# Reshaping a nanobody against barrier-to-autointegration factor

The target is barrier-to-autointegration factor from Littorina saxatilis, possibly one domain of it.

Target sequence: MSQSTSQSTTQKHTAFVGAPMTNQPVTAIPGIGKVLGNRLNENGYPDAPAVYGQYLKDGKDPVTFKADMKADCGANSKQQSDCHGAMKEWGDQHFH

Starting nanobody, numbered sequentially along the chain: EVQLVESGGGLVQPGGSLRLSCVGSGRDFSDYSVGWYRQAPGQEPEFLARILVLGSTFYADSVKGRFTISRDLAKSTVYLQMDYLKPEDTAVYYCNANDRRRGESAWGQGTQVTVSS

Predicted starting complex, target first:
Amino acid sequence: MSQSTSQSTTQKHTAFVGAPMTNQPVTAIPGIGKVLGNRLNENGYPDAPAVYGQYLKDGKDPVTFKADMKADCGANSKQQSDCHGAMKEWGDQHFH
Amino acid sequence: EVQLVESGGGLVQPGGSLRLSCVGSGRDFSDYSVGWYRQAPGQEPEFLARILVLGSTFYADSVKGRFTISRDLAKSTVYLQMDYLKPEDTAVYYCNANDRRRGESAWGQGTQVTVSS
């Protein structure tokens, strides 16, 4: 196991993936703070379910989804990875 | 779907400037966020700048301070002003328009920029 957790990233990630996504703001998503969240809101993503919808439209492909987050809010590579990881794990935990 | 045409590319000396235009047609351009990308031969496409539906902008670190994105919605046009050009800015430049509410993403055909003395 080469991955270690940062305290704030782990807490935000755990809270996000462990809860229903309904009514969650985009800023609840790991990697998405106020600046990126405002851009997402402006660019047709009112909430976290809208971001998950784009993940599904991208076929759950990490490369496509990360490129869309860069294009739609300017996410850097770490923010892209955090956001993608949250989408993937949320889906894995809540779909059965 | 919106159709996009880029123009304004050409040959320019290092340190010079160019302004690229991206003209949209077929739909109301005000509904789109518009971005600029570039691709040099043998390289992956690189994001440069985007202007969002309500006018917010953001830039890649590599061009921040040198490139400025702007728009004129009455002309259905988005511009990329490129200043202090360097040889490494040589690439084909593409515009992209996204309407995420409609699920639409469109690309232009590209315009060549060459920075050489």

Every structure and binding effect described here is computed rather than measured.

## CDR2 and its neighbors

Round 1 makes p.Val53Thr in the binder's CDR2, where valine only grazes the target's Glu42 and Asn43. The predicted effect on binding is favorable. Threonine is about the same size but carries a hydroxyl, and it hydrogen-bonds to the backbone of Glu42, probably turning an idle position into a useful one. This variant becomes the incumbent, the best design so far and the base for further changes.

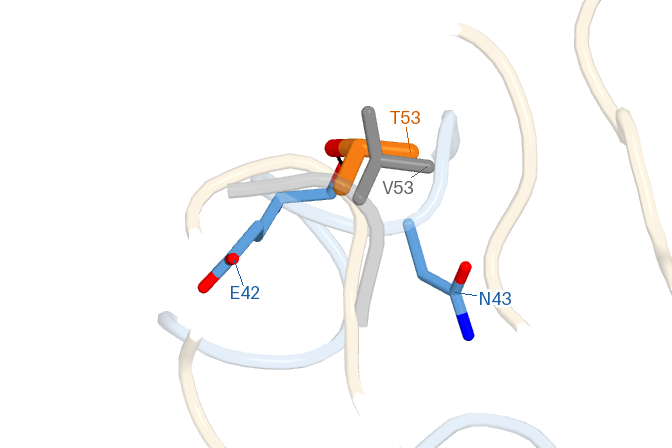
The p.Val53Thr change beside Glu42 and Asn43, with the old side chain gray, the new one orange and target residues blue. The close-ups each come from a single predicted structure, whose polar contacts are dashed; the text follows the consensus of the predictions, so the two can differ.

Round 2 combines p.Arg50Tyr, p.Gly55Phe and p.Arg101Thr. Arg50 lies against the target's Ala71 and hydrogen-bonds to its backbone, Gly55 bonds through its own backbone to the target's Glu42, and Arg101 rests on the target's Gly44. Introducing the trio is predicted to lower binding sharply. No reliable bound arrangement emerges. A ring in place of glycine may crowd the loop, but the blame cannot be apportioned.

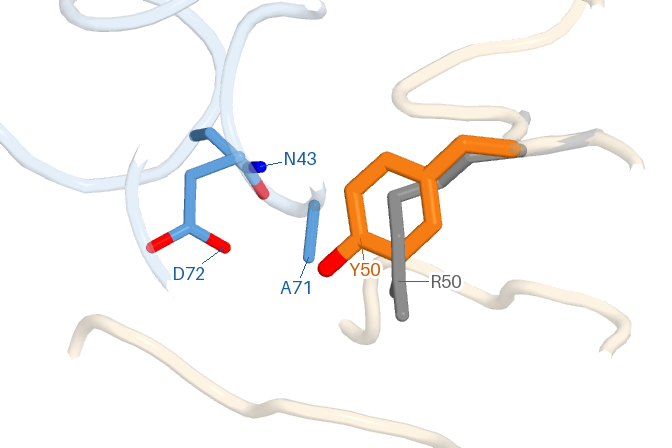
The p.Arg50Tyr change, laid onto the earlier pose, with target Asn43, Ala71 and Asp72.

Round 3 tries p.Leu54Arg, p.Phe58Gly and p.Arg100Ser. Leu54 leans on the target's Glu42 and makes a backbone hydrogen bond to it, while Phe58 covers target residues Arg39, Asp72, Cys73 and Gly74. Arg100, in CDR3, lies along the target's Tyr45, Gln54 and Asp72 and forms salt bridges with Asp68 and Asp72. The variant is expected to bind far less strongly. It cannot be placed with confidence, plausibly because a broad aromatic contact and a charged anchor vanish together.

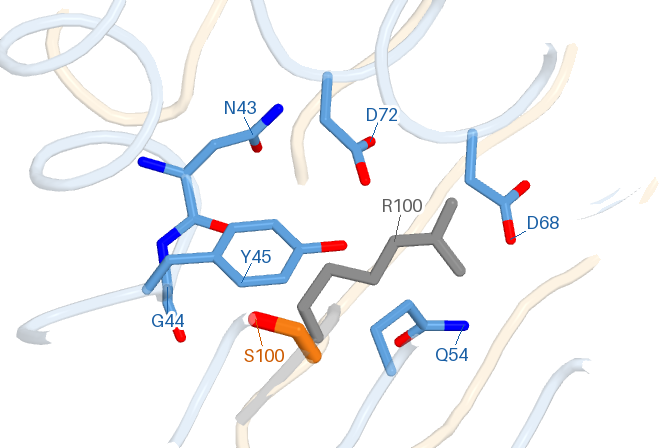
The p.Arg100Ser change, overlaid on the earlier pose, near target Tyr45, Gln54, Asp68 and Asp72.

Round 4 pairs p.Leu54Gly with p.Asn98Arg. The leucine sits against the target's Glu42, and Asn98 in CDR3 just brushes the target's Asp72. The prediction is a regression from the incumbent. Arg98 forms salt bridges with Asp68 and Asp72, and the binder's framework residue Phe47 picks up the target's Ala71. Gly54 keeps the backbone bond but gives up the side-chain contact, a loss that may outweigh those gains here.

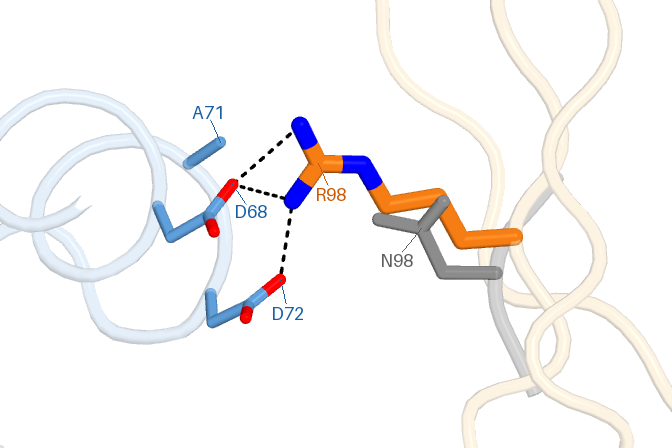
The p.Asn98Arg change with target Asp68, Ala71 and Asp72.

Round 5 brings p.Ser33Gln, p.Leu54Ile and p.Phe58Leu. Ser33, in CDR1, hydrogen-bonds to the target's Asn43, Leu54 meets the target's Glu42, and Phe58 spans the patch around Cys73. Following these changes, the target is expected to be bound far worse than by the incumbent. No trustworthy complex forms. Glutamine may be too long for serine's spot, and leucine lacks phenylalanine's flat face, though neither is tested alone.

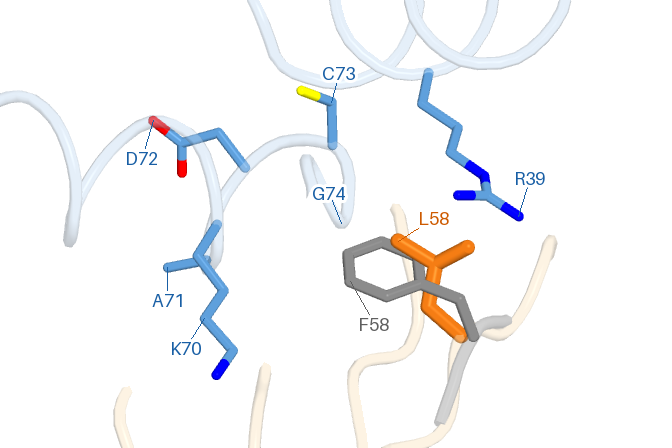
The p.Phe58Leu change, superimposed on the earlier pose, with target Arg39, Asp72, Cys73 and Gly74.

## The Glu42 contact and CDR3

Round 6 makes p.Ser56Thr and p.Arg102Leu. Ser56 hydrogen-bonds to the target's Glu42 through both backbone and side chain, whereas Arg102 has no lasting contact with the target. The pair has essentially no predicted effect. Thr56 keeps the side-chain bond but not the backbone one, Leu102 stays out of contact, and the binder's Phe47 gains the target's Ala71. The changes could be individually neutral or could cancel, and neither is kept.

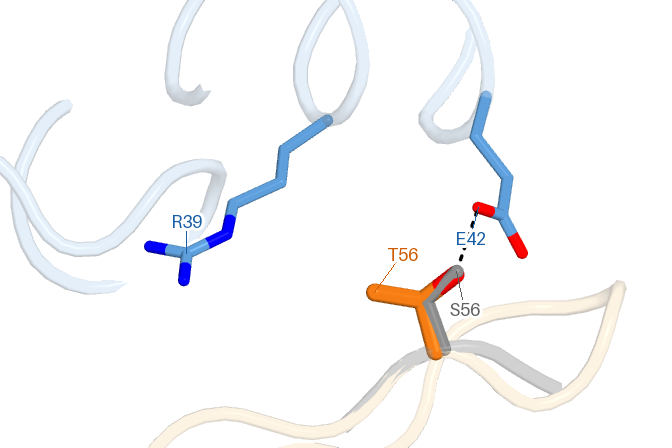
The p.Ser56Thr change with target Arg39 and Glu42.

Round 7 tests p.Asn98Arg alone, replacing the asparagine that skims the target's Asp72. Introducing it should leave modelled binding about where it is. Arg98 makes a salt bridge with Asp72, the binder's Phe47 reaches the target's Ala71, and the binder's Arg100 adds contact with Gly44 and a hydrogen bond to Gln54. Arg100 already pairs with Asp72, so another arginine may add little. The comparison also points to Gly54 as the cost in round 4. The incumbent stays.

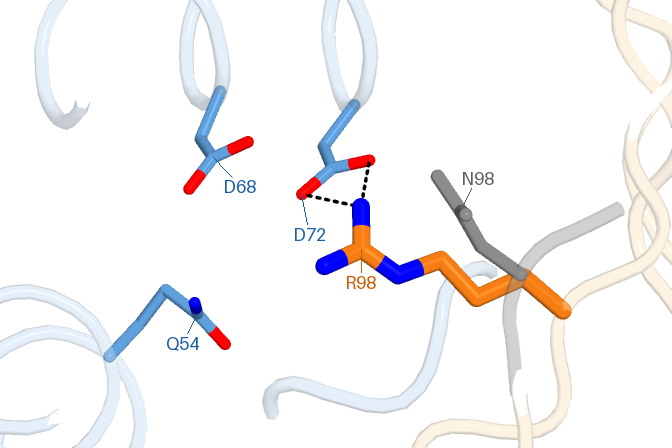
The p.Asn98Arg change with target Gln54, Asp68 and Asp72.

Round 8 combines p.Ser56Thr with p.Asp99Asn. Ser56 bonds to the target's Glu42, and Asp99 makes no consistent contact. This variant is predicted to bind more strongly. Thr56 hydrogen-bonds to Glu42, Asn99 remains uninvolved, and the binder's Phe47 meets the target's Ala71. Round 6 shows the same contacts, so they do not explain the gain. Removing a negative charge from a loop facing the target's Asp68 and Asp72 may help, but neither change is isolated. Both join Thr53 in the new incumbent.

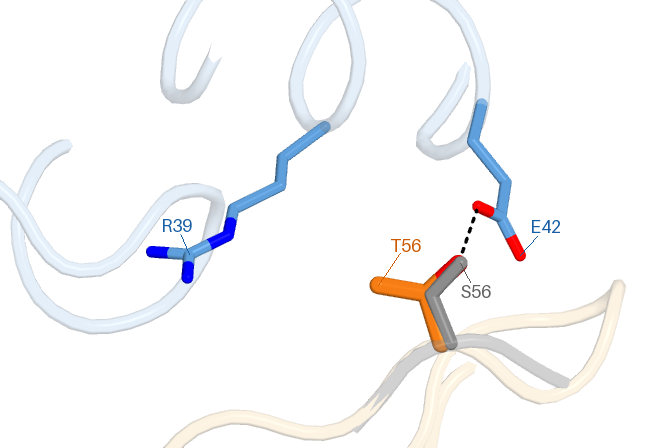
The p.Ser56Thr change beside target Arg39 and Glu42.

Round 9 applies p.Asn98Arg and p.Arg102Leu. Asn98 is at the fringe of the target's Asp72, and Arg102 holds no contact. Computed binding marks a step back from the incumbent. Arg98 bridges to the target's Asp68 and Asp72, while Leu102 engages nothing, so the contacts offer no reason for the drop.

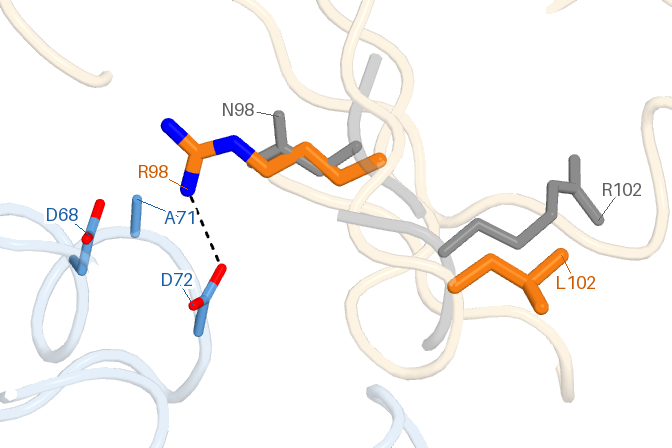
The p.Asn98Arg and p.Arg102Leu changes with target Asp68, Ala71 and Asp72.

Round 10 takes p.Asn98Arg by itself, again removing a faint contact with the target's Asp72. The target is predicted to be bound about as well as by the incumbent. Arg98 pairs with Asp72 and the binder's Arg100 hydrogen-bonds to the target's Tyr45, but the change is not kept. Set beside round 9, this implicates Leu102, perhaps because Arg102's charge attracts the acidic patch from a distance.

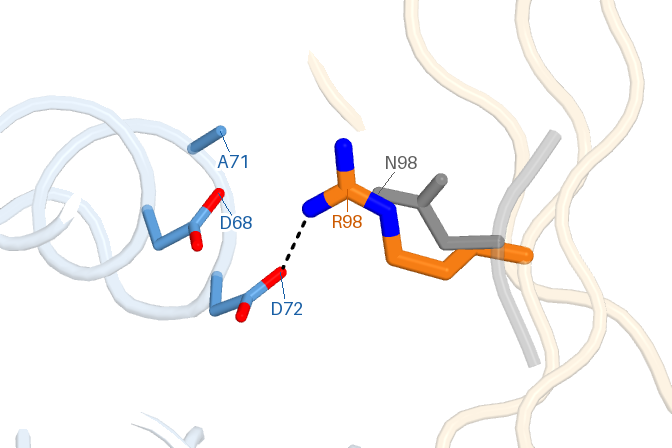
The p.Asn98Arg change near target Asp68, Ala71 and Asp72.

## Side chains facing Glu42, Asn43 and Ala71

Round 11 makes p.Leu54Phe, enlarging the side chain that rests on the target's Glu42. The modelled effect is unfavorable. Phe54 retains both that contact and the backbone bond, and the binder's Arg100 gains a hydrogen bond to the target's Tyr45. The contacts leave the decline unexplained, though the ring finds no new partner to repay its bulk.

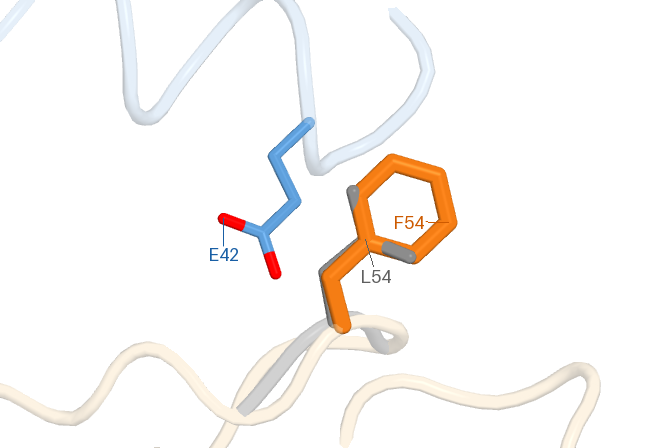
The p.Leu54Phe change with target Glu42.

Round 12 tries p.Phe58Met. In the incumbent, the ring covers the target's Arg39, Ala71, Asp72, Cys73 and Gly74. Introducing methionine is expected to lower binding. Met58 keeps Arg39, Cys73 and Gly74 but lets go of Ala71 and Asp72, and the binder's Phe47 also loses Ala71. A thin, flexible chain apparently cannot cover this surface as a rigid ring does.

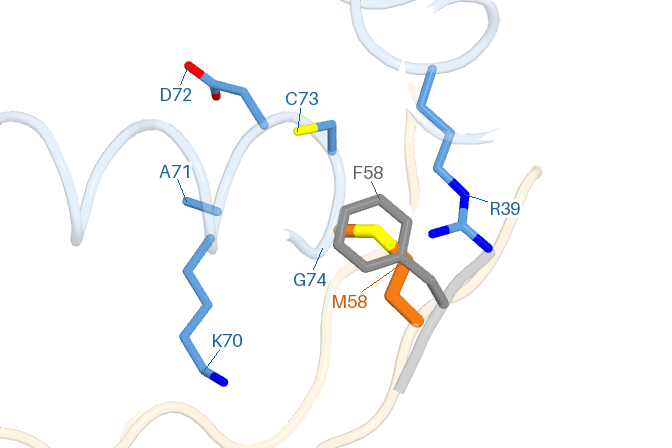
The p.Phe58Met change with target Arg39, Ala71, Asp72, Cys73 and Gly74.

Round 13 pairs p.Ser33Arg with p.Leu54Ile. Ser33 bonds to the target's Asn43, and Leu54 lies against the neighboring Glu42. The variant is predicted to bind much less strongly. Its placement on the target is uncertain. As in round 5, a long residue at 33 arrives with isoleucine at 54, so the cause could be crowding near Asn43, isoleucine's branch next to the backbone, or both.

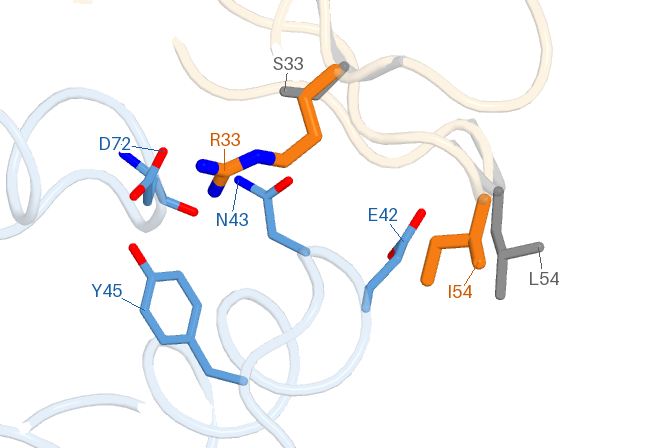
The p.Ser33Arg and p.Leu54Ile changes, laid onto the earlier pose, with target Glu42 and Asn43.

Round 14 makes p.Arg50Asn, shortening the residue that hydrogen-bonds to the backbone of the target's Ala71. The computed result is a regression from the incumbent. Asn50 preserves the bond, but the binder's Phe47 loses its contact with the target's Lys70. Arginine may therefore supply more than a hydrogen bond, with its reach or charge helping to seat this edge of the interface.

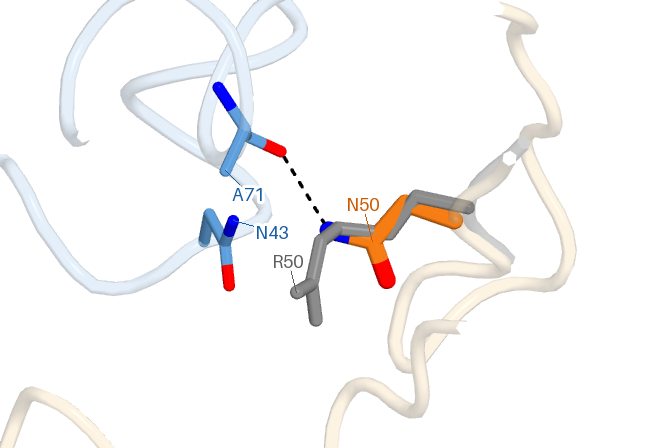
The p.Arg50Asn change with target Asn43 and Ala71.

Round 15 combines p.Arg50Met and p.Thr56His, replacing the hydrogen-bond partners of the target's Ala71 and Glu42, respectively. Afterward, the target is expected to be bound far worse than by the incumbent. No convincing bound structure appears. Methionine cannot donate arginine's hydrogen bond, and histidine may be too bulky for threonine's place, so both sites could be suffering.

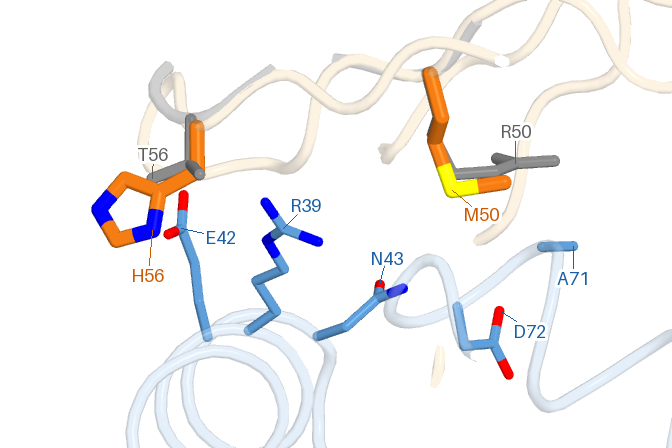
The p.Arg50Met and p.Thr56His changes, overlaid on the earlier pose, with target Glu42 and Ala71.

## Loop flanks and the central contacts

Round 16 makes p.Val34Thr, p.Thr56Ser and p.Arg102Leu. Only Thr56 has a persistent contact, its hydrogen bond to the target's Glu42. The set is predicted to be unfavorable. Ser56 keeps that bond, and Thr34 and Leu102 stay clear of the target. The target's Ala71 loses the binder's Phe47 and gains closer contact with Arg50. Leu102 is again a suspect, but the other changes may contribute.

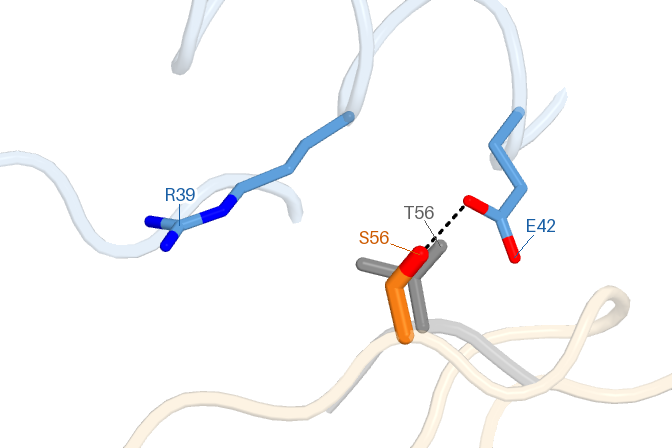
The p.Thr56Ser change with target Arg39 and Glu42.

Round 17 brings p.Leu54Gly, p.Asn98Arg and p.Ser105Glu. Leu54 leans on the target's Glu42, Asn98 grazes the target's Asp72, and Ser105 has no regular partner. Introducing them is predicted to raise binding. Gly54 keeps the backbone bond, Arg98 bridges to Asp68 and Asp72, and the binder's Arg100 bonds to the target's Tyr45 and lies against Gln54. Glu105 makes no stable contact.

The first two changes fare worse in round 4, so the difference presumably involves Glu105, the Thr56 and Asn99 acquired since, or their combination. The contacts do not settle which. All three changes enter the incumbent.

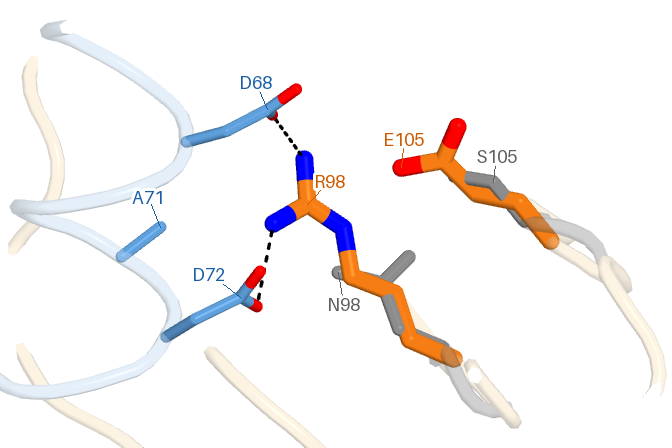
The p.Asn98Arg and p.Ser105Glu changes with target Asp68, Ala71 and Asp72.

Round 18 tests p.Phe58Met in this new setting, where the ring still spans the target's Arg39 and Ala71 through Gly74. The variant is expected to bind far less strongly. Met58 retains Arg39, Asp72 and Cys73 but loses Ala71 and Gly74, and a regained bond from the binder's Thr53 to the target's Glu42 backbone does not compensate. Again, methionine seems to cover too little.

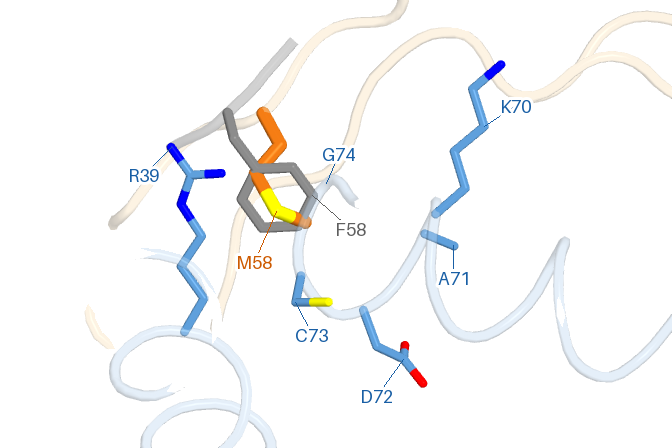
The p.Phe58Met change against target Arg39, Ala71, Asp72, Cys73 and Gly74.

Round 19 pairs p.Arg50Lys with p.Thr53Asp. Arg50 bonds to the backbone of the target's Ala71, and Thr53 now only skims the target's Glu42. The prediction is a step down from the incumbent. Lys50 keeps the bond and nestles against Ala71, and the binder's Arg101 gains a bond to Glu42's backbone. Asp53, however, puts a negative charge beside Glu42. Repulsion is a plausible cause, although lysine's share is unknown.

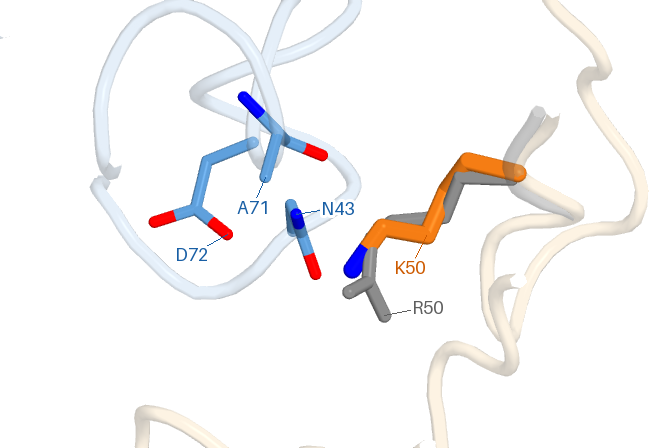
The p.Arg50Lys change with target Asn43, Ala71 and Asp72.

## The whole interface

The best design is the round 17 variant, carrying p.Val53Thr, p.Leu54Gly, p.Ser56Thr, p.Asn98Arg, p.Asp99Asn and p.Ser105Glu. It is predicted to bind far better than the starting nanobody, with a confidently modelled interface.

Its sequence: EVQLVESGGGLVQPGGSLRLSCVGSGRDFSDYSVGWYRQAPGQEPEFLARILTGGTTFYADSVKGRFTISRDLAKSTVYLQMDYLKPEDTAVYYCNARNRRRGEEAWGQGTQVTVSS

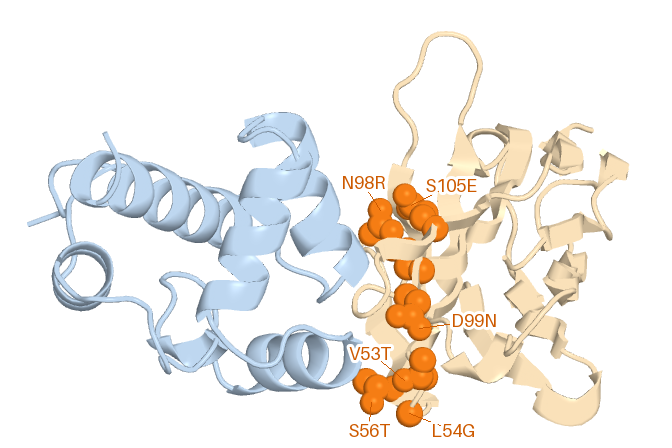
The whole final complex, with the target pale blue, the binder pale orange and side chains that differ from the start as orange spheres.

The predictions favor a binder that meets the target's helical Glu42 with hydrogen bonds, from the backbone at binder positions 54 and 55 and from a small hydroxyl side chain at 56. Threonine suits 53, and glycine at 54 comes out ahead only in combination. Nearby, the binder's Ser33 bonds to the target's Asn43, while Leu52, never varied, lies across Arg39, Glu42 and Asn43.

They also favor phenylalanine at binder position 58, covering the target's Arg39 and Ala71 through Gly74, with the binder's Arg50 bonding to the Ala71 backbone and Phe47 resting on Lys70 and Ala71. The target's Asp68 and Asp72 call for positive charge, supplied by the binder's Arg100 and Arg98, although adding Arg98 alone is neutral.

The clearest things to avoid are methionine at 58, asparagine at 50 and phenylalanine at 54. Evidence from combined changes also argues against long side chains at 33, rings at 55 or 56, an acid at 53, and losing the arginine at 100 or 102.